# Nanobody variants against a Pseudonocardia SH3 domain-containing protein

The target is an SH3 domain-containing protein from Pseudonocardia, possibly a single domain of it: MSADPQAAPPTAPATAPPRTVPVAAGTNLRRGVSVLGPNNIIGAPLPAGSYTALGQCAGGSVTEGNAVNFWWVKISSTHGDGWVSAVRVLEGGNNQPIAGVAELPTVQA

The starting nanobody, numbered sequentially rather than by an antibody scheme, is: QLQLVESGGGLVQAGGSMRLSCAASRNISTYIMGWHRQAPGKQRELVAKIVYDKISFADSVKGRFTISRDNTKNTVYLQMNSLKVEDTAVYYCAAARLKDDWNYWGQGTQVTVSS

Structure prediction before any mutation:
């Protein structure tokens, strides 16, 4: 029987559901926090749906109509992990981070 | 073109209940759908919003209003319980493709709560 203290058991009451965010149909999943460069895109555009949010950070500002945001959210998808602009996340406000999603270090090239 | 038509408004006594419906002319499963209201002399305010499986409410209506969507009927509902005189307003159904970009509006339905 292992008594490994590095594998301390998680407390059962802390098993909240993963934070998910609603993402607009047709959103490109990207390798970085910018819309620049065609090699930045991972796979086909995402279908509409809720995706597990892995974190967020500031990046390149995106404007679509009245929506504007410099925050980017890292999500898990069937294309793997990648970034979407918070403009395409259907909650929160302009130039505001997404509530309940942890801030990650700024992404560097 | 997405068209929205509200129904179900009218006169109700304080403490009563009322259900509003918003019929959409096309599939709404990928839209943000919201109910807004405008009382006399006040600015229009968002009171309830539904995005896929996520729902939110203005603080003033939490616990009294619920919102639901039937995508097979292209219809959104607002159930209003424990109504107060302060809930008196024109209620509008609205839709957006991106957050807070409310580009599609119904003509509104009057809700009057009498004491």
């Amino acid at each position: 029987m292992s008594a490994d203290p590095q594998a301390a058991p998680p407390t059962a009451p802390a098993t909240a559901p993963p934070r998910t965010v609603p993402v607009a149909a047709g959103t490109n999943l990207r390798r970085g926090v910018s819309v620049l460069g065609p090699n930045n895109i991972i796979g086909a555009p995402l279908p509409a749906g809720s995706y597990t949010a892995l974190g967020q950070c500031a990046g390149g500002s995106v404007t679509e109509g009245n929506a504007v945001n410099f925050w980017w959210v890292k999500i898990s998808s069937t294309h793997g992990d990648g970034w979407v602009s918070a403009v395409r996340v259907l909650e929160g406000g302009n130039n505001q981070p997404i509530a309940g999603v942890a801030e990650l270090p700024t992404v560097q090239a | 073109q997405l068209q929205l038509v509200e129904s179900g408004g009218g006169l109700v006594q304080a403490g009563g209940s009322m259900r509003l419906s918003c019929a959409a002319s096309r599939n709404i499963s990928t839209y943000i759908m919201g109910w807004h209201r405008q009382a006399p002399g006040k600015q229009r305010e968002l009171v309830a919003k539904i995005v896929y499986d996520k729902i939110s409410f203005a603080d003033s209506v939490k616990g009294r209003f619920t919102i639901s969507r039937d995508n097979t009927k292209n219809t959104v509902y607002l159930q209003m319980n424990s109504l107060k005189v302060e809930d008196t307003a024109v209620y509008y159904c609205a839709a957006a493709r991106l957050k807070d970009d409310w580009n599609y509006w119904g003509q509104g339905t009057q809700v009057t709560v009498s004491s």

All structures and outcomes here are computed predictions, untested by experiment.

## Variant 1: Y52V and L98Y

Binder Y52 in CDR2 becomes valine, and L98 in CDR3 becomes tyrosine. The starting design has no reliable pose, so their contacts are unknown. The pair is modeled, and it appears to impair binding. The variant's placement is also uncertain, so no contacts explain the result.

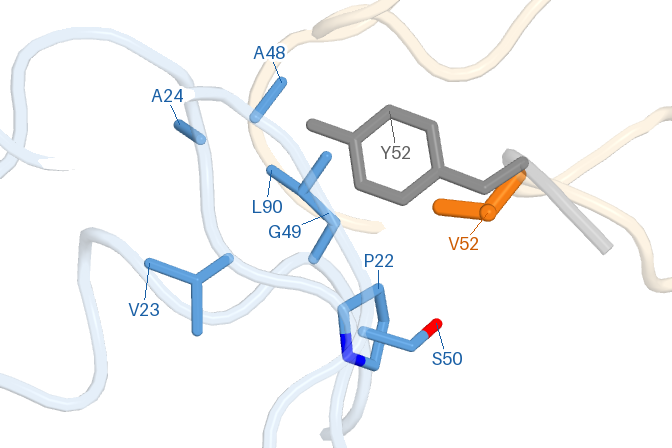
Y52V, with the old side chain gray, the new one orange and target residues, including P22, V23 and A48, blue. Each close-up shows one of several predicted models, with close polar atoms joined by dashes; the description keeps to bonds found in a majority of the models.

## Variant 2: K99Y and D101N

Two charged CDR3 residues of the starting design, both with unknown contacts, become neutral. Here the edits lower predicted binding. Again no dependable pose emerges, and neither edit can be blamed alone.

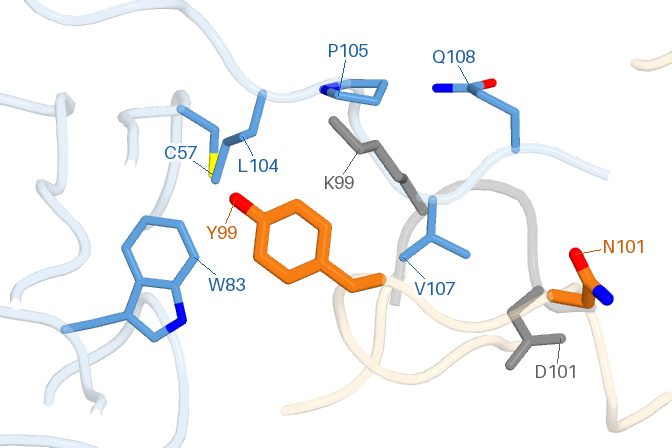
K99Y and D101N near target W83, L104 and P105, with the old binder laid onto the new pose.

## Variant 3: K54H

Histidine replaces the starting design's CDR2 lysine, whose partners are likewise unknown. According to the prediction, this variant binds far better than the start. A clear pose appears, with H54 lying against target strand residues T20, V21 and P22 and hydrogen-bonding to target S50. A compact polar ring probably suits this surface better than a long, charged chain. K54H is carried forward.

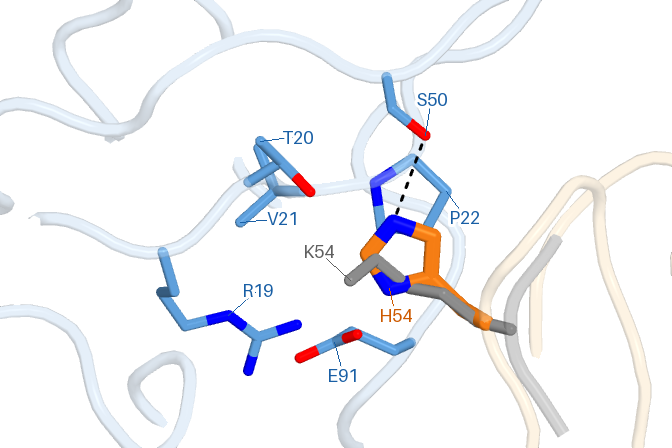
K54H beside target T20, V21, P22 and S50.

## Variant 4: K99Y

Tyrosine replaces binder K99, which hydrogen-bonds to the target backbone at A86, V89 and E91 and rests against E91, G92 and G93. On assessment, the variant is predicted to greatly underperform the best design so far. The pose becomes uncertain, plausibly because a bulky ring cannot mimic a slender lysine reaching several backbone carbonyls.

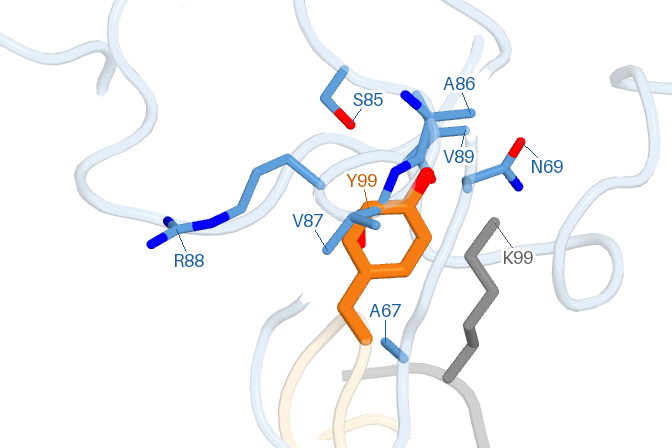
K99Y laid onto the earlier design's pose, near target A86, V87 and V89.

## Variant 5: I32L and D100N

Leucine replaces CDR1 I32, which packs against target L90, and asparagine replaces CDR3 D100, which only grazes target N66, G93 and N94. The modeled interaction gains strength over the best design so far.

L32 makes little contact with target L90, but N100 hydrogen-bonds to the target's G92 backbone. Binder L98 now meets target R88, while binder K99 trades packing against target E91 for V89 and adds a backbone-to-backbone hydrogen bond with V87. A better-seated CDR3 may explain the gain, though the edits are not tested separately. Both are kept.

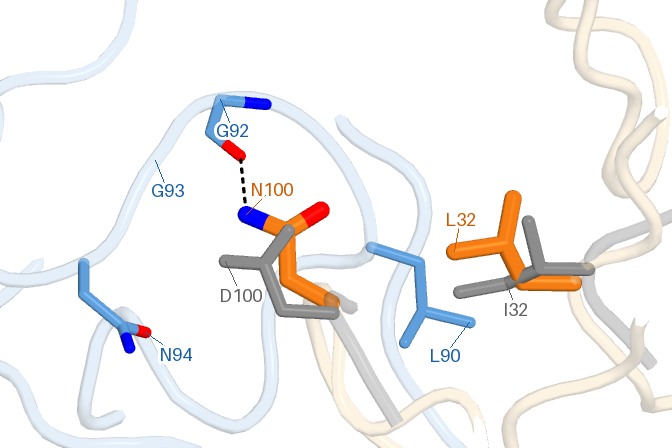
D100N and I32L with target L90, G92, G93 and N94.

## Variant 6: Y52T and D53L

Threonine replaces binder Y52, which covers target P22, V23, A48 and G49 and hydrogen-bonds to the V23 backbone. Leucine replaces binder D53, a hydrogen-bond partner of target S50. Modeled together, the edits appear to impair binding severely. No reliable pose remains, perhaps because the ring and the carboxylate disappear at once.

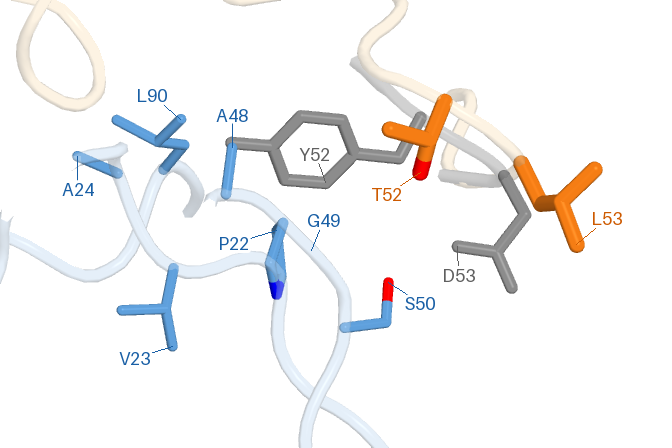
Y52T and D53L laid onto the earlier design's pose, near target P22, V23 and S50.

## Variant 7: V51W

CDR2 V51, which sits against target P22 and L90, becomes tryptophan. Here the edit sharply lowers predicted binding. The binder can no longer be placed with confidence, suggesting that the indole is too large for this space.

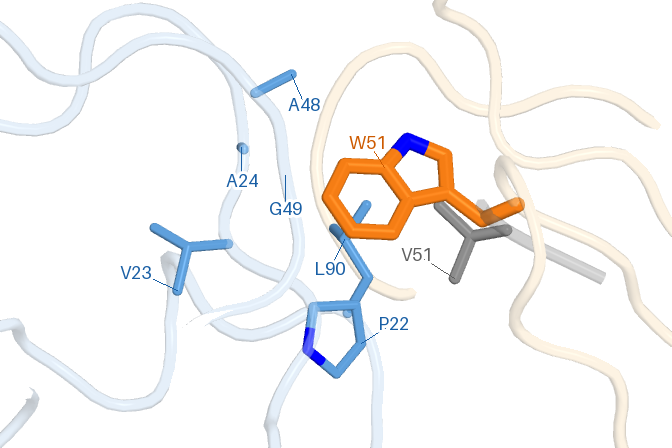
V51W near target P22 and L90.

## Variant 8: D101Y

Tyrosine replaces binder D101, which touches target loop residue N66 and hydrogen-bonds to its side chain and backbone. According to the prediction, the variant binds worse than the best design so far. Y101 still touches N66 but without those bonds, and binder K99 loses its backbone bond to target V87 and its packing against V89 and G93. The aspartate probably helps hold CDR3 in place.

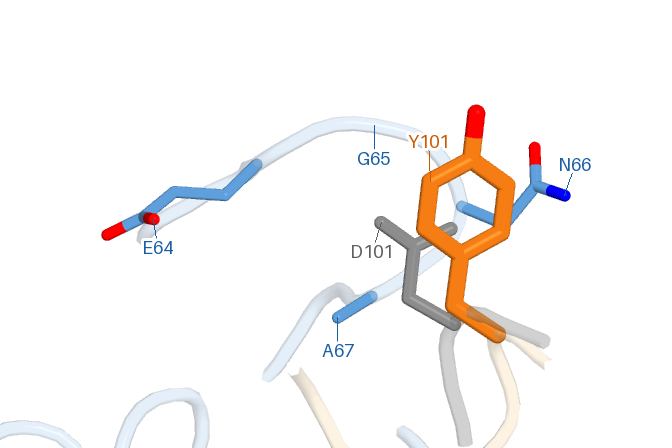
D101Y beside target E64, G65, N66 and A67.

## Variant 9: Y52F and N100G

Binder Y52, hydrogen-bonded to the target's V23 backbone, loses its hydroxyl, and binder N100, bonded to the target's G92 backbone, loses its side chain. Assessed computationally, the binder falls far short of the best design so far.

Both bonds vanish, although F52 stays against target P22, A48 and G49. Binder L98 leaves target R88, and binder K99 gives up its bond to target V87 and packing against V89, gaining a bond to the V89 backbone. Lost hydrogen bonds and a more flexible loop may both contribute.

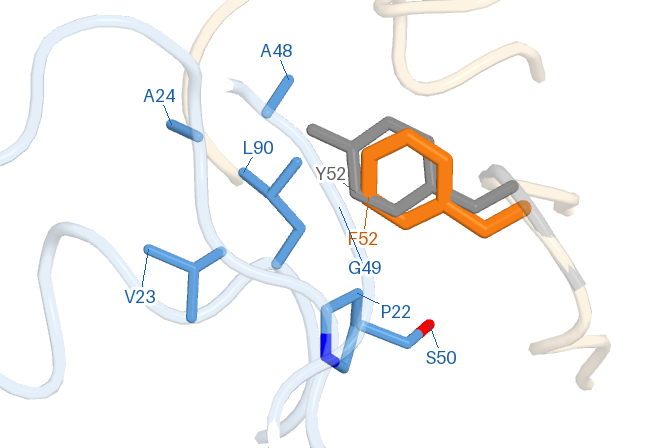
Y52F among target P22, V23, A48 and G49.

## Variant 10: H54I

Isoleucine replaces binder H54, which lies along target T20 to P22 and hydrogen-bonds to T20 and S50. The predicted interaction loses much of its strength against the best design so far. No trustworthy pose is found; a branched, nonpolar side chain presumably supplies neither the ring's shape nor its hydrogen bonds.

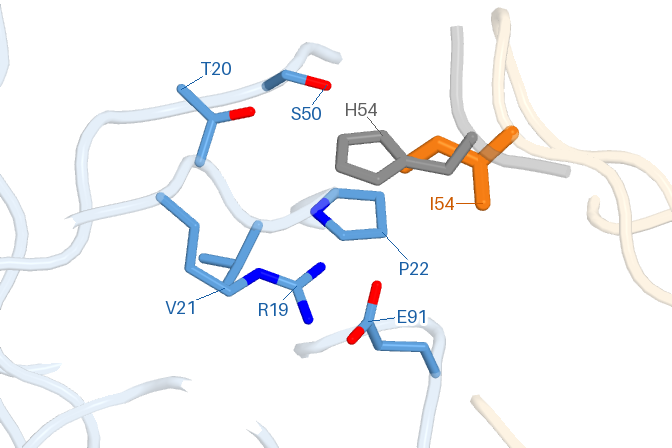
H54I near target T20, P22 and S50.

## Variant 11: D53E

Binder D53, hydrogen-bonded to target S50, grows by one methylene. What is modeled is a conservative edit, and it appears to enhance binding. E53 keeps the bond, binder Y52 gains one to the target's G49 backbone, and binder H54 loses its bond to target T20. The extra reach may let CDR2 settle more comfortably. D53E is carried forward.

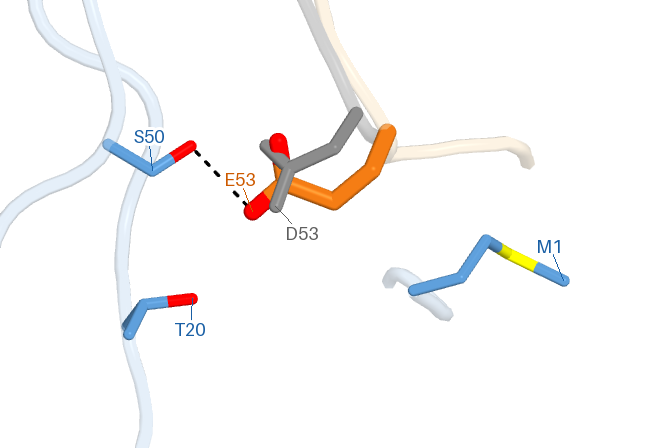
D53E with target M1, T20 and S50.

## Variant 12: Y52I

Isoleucine replaces binder Y52, which now hydrogen-bonds to the target backbone at both V23 and G49. Here the edit lowers predicted binding greatly. The pose is unresolved, suggesting that hydrophobicity alone cannot stand in for tyrosine.

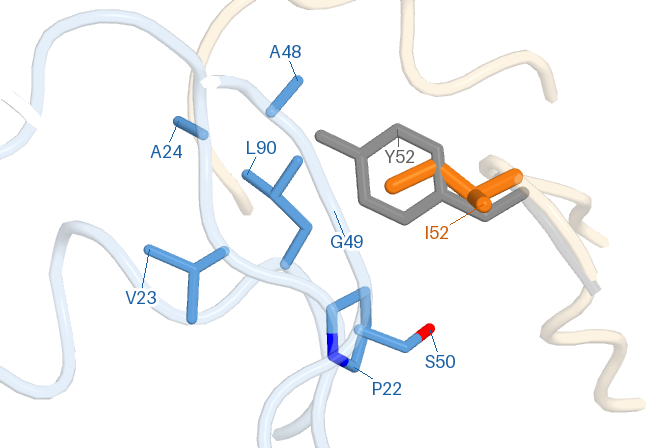
Y52I near target P22, V23, A48 and G49.

## Variant 13: D101I

Binder D101, the hydrogen-bond partner of target N66, becomes isoleucine. According to the prediction, the variant binds far worse than the best design so far. I101 touches target N66 and A67 without hydrogen bonds. Binder L98 loses target R88, and binder K99 loses its bond to target V87 and packing against V89. As with tyrosine, removing the polar anchor seems to loosen CDR3.

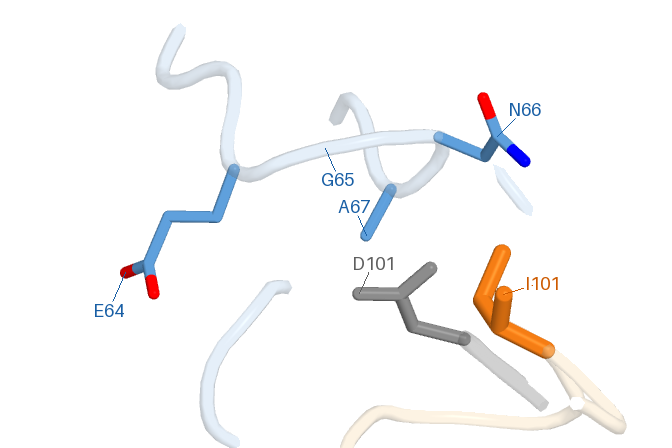
D101I beside target N66 and A67.

## Variant 14: F57Y

CDR2 F57, which has no consistent target contact, gains a hydroxyl. On assessment, the binder is predicted to perform like the best design so far. Y57 finds no steady partner either, which likely explains the indifference. The edit is not kept.

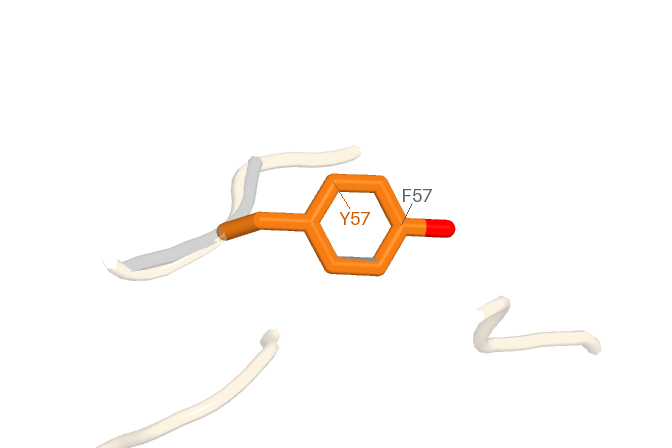
F57Y, with no target residue close enough to draw.

## Variant 15: Y52F

Binder Y52, bonded to the target backbone at V23 and G49, becomes phenylalanine, this time alone. The modeled interaction loses strength against the best design so far. The ring still meets target P22, A48 and G49, but both bonds and the V23 packing are gone. New hydrogen bonds from binder K49 to the target's G92 backbone and binder H54 to target E91 apparently cannot make up for the hydroxyl.

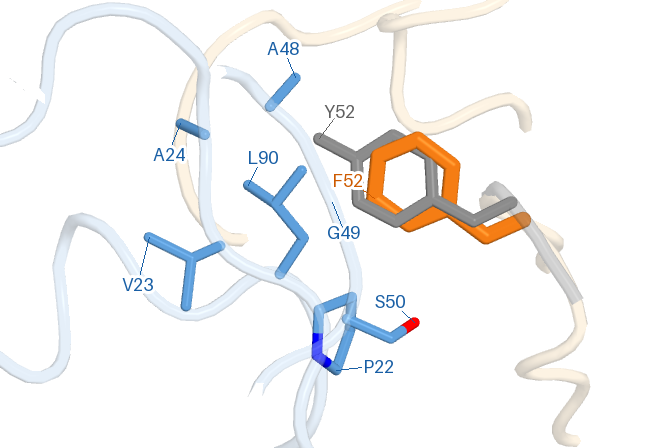
Y52F beside target P22, V23 and G49.

## Variant 16: V51A

Binder V51, in contact with target P22 and L90, shrinks to alanine. The edit is modeled, and it appears to enhance binding. A51 keeps both contacts, and binder L32 now packs against target L90. Binder K49 and H54 gain hydrogen bonds to the target's G92 backbone and E91 respectively, while binder Y52 loses its bond to target G49. Less bulk may let neighboring residues approach more closely. V51A is kept.

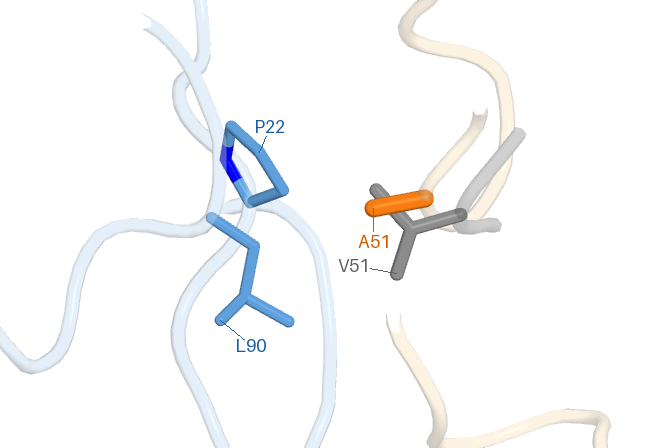
V51A with target P22 and L90.

## Variant 17: H54Q

Glutamine replaces binder H54, which hydrogen-bonds to target T20, S50 and E91 and lies against T20, V21 and P22. Here the edit lowers predicted binding steeply. Q54 bonds to target R19 and T20 but not S50 or E91, and packs only against P22. Binder Y52 gains contact with target L90. Polarity without the ring seems insufficient.

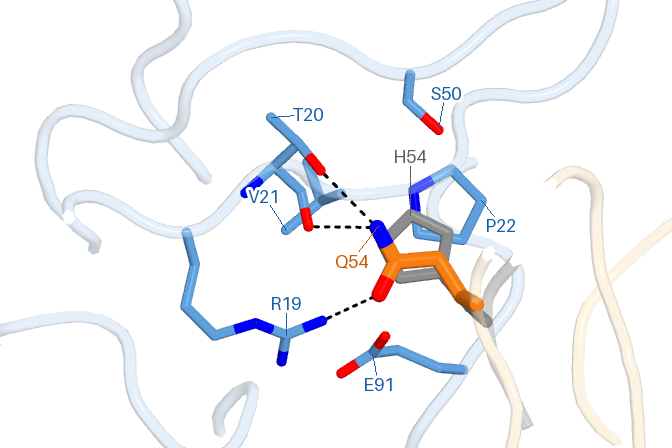
H54Q near target R19, T20, P22 and S50.

## Variant 18: H54Q and N103Y

The same H54 edit is paired with tyrosine in place of CDR3 N103, which only brushes target N66. According to the prediction, the variant binds far worse than the best design so far. Q54 bonds to target R19 and touches P22 and E91, while Y103 has no lasting contact. Given variant 17, losing histidine is probably enough to explain the drop.

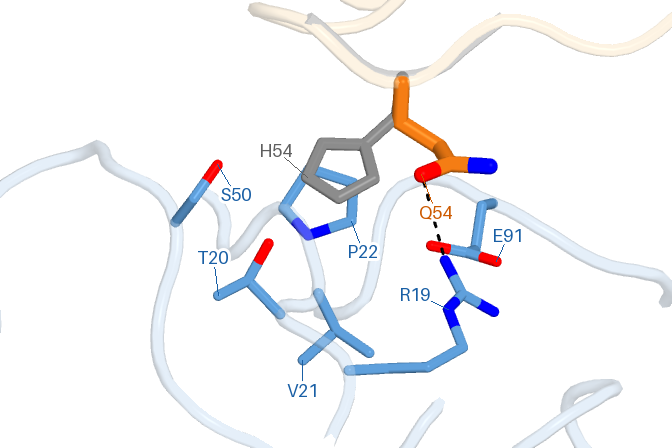
H54Q with target R19, P22 and E91.

## The best design and what the target favors

Variant 16 ranks best overall. It carries I32L, V51A, D53E, K54H and D100N, has a confidently modeled interface and is predicted to bind far better than the start.

Its sequence is: QLQLVESGGGLVQAGGSMRLSCAASRNISTYLMGWHRQAPGKQRELVAKIAYEHISFADSVKGRFTISRDNTKNTVYLQMNSLKVEDTAVYYCAAARLKNDWNYWGQGTQVTVSS

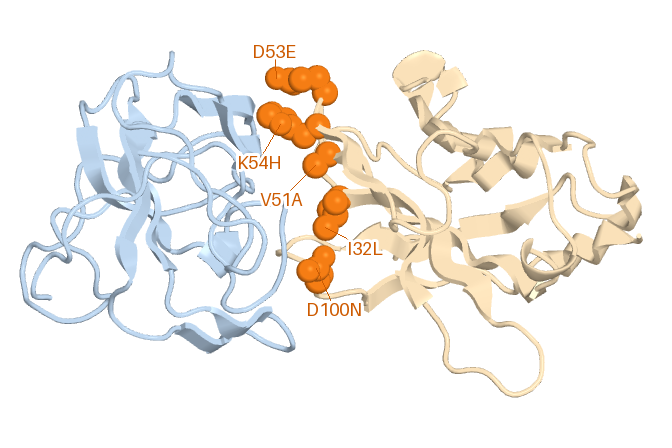
The final complex, with the target pale blue, the binder pale orange and side chains that differ from the start as orange spheres.

In the binder's CDR2, the predictions favor histidine at 54, packing along target T20 to P22 while bonding to S50, and tyrosine at 52, whose ring and hydroxyl both appear to matter. They prefer a small residue at binder position 51, against target P22 and L90, and glutamate over aspartate at binder position 53.

In CDR3, they favor polar side chains that engage the target backbone: lysine at 99 for target A86, V87 and E91, and aspartate at 101 for target N66. Binder N100, which reaches target G92, is favored together with binder L32, though their separate effects are unknown.

The predictions argue against a large side chain at binder position 51, tyrosine at 99, and replacements at 52, 54 or 101 that give up the existing hydrogen bonds, even when some packing survives.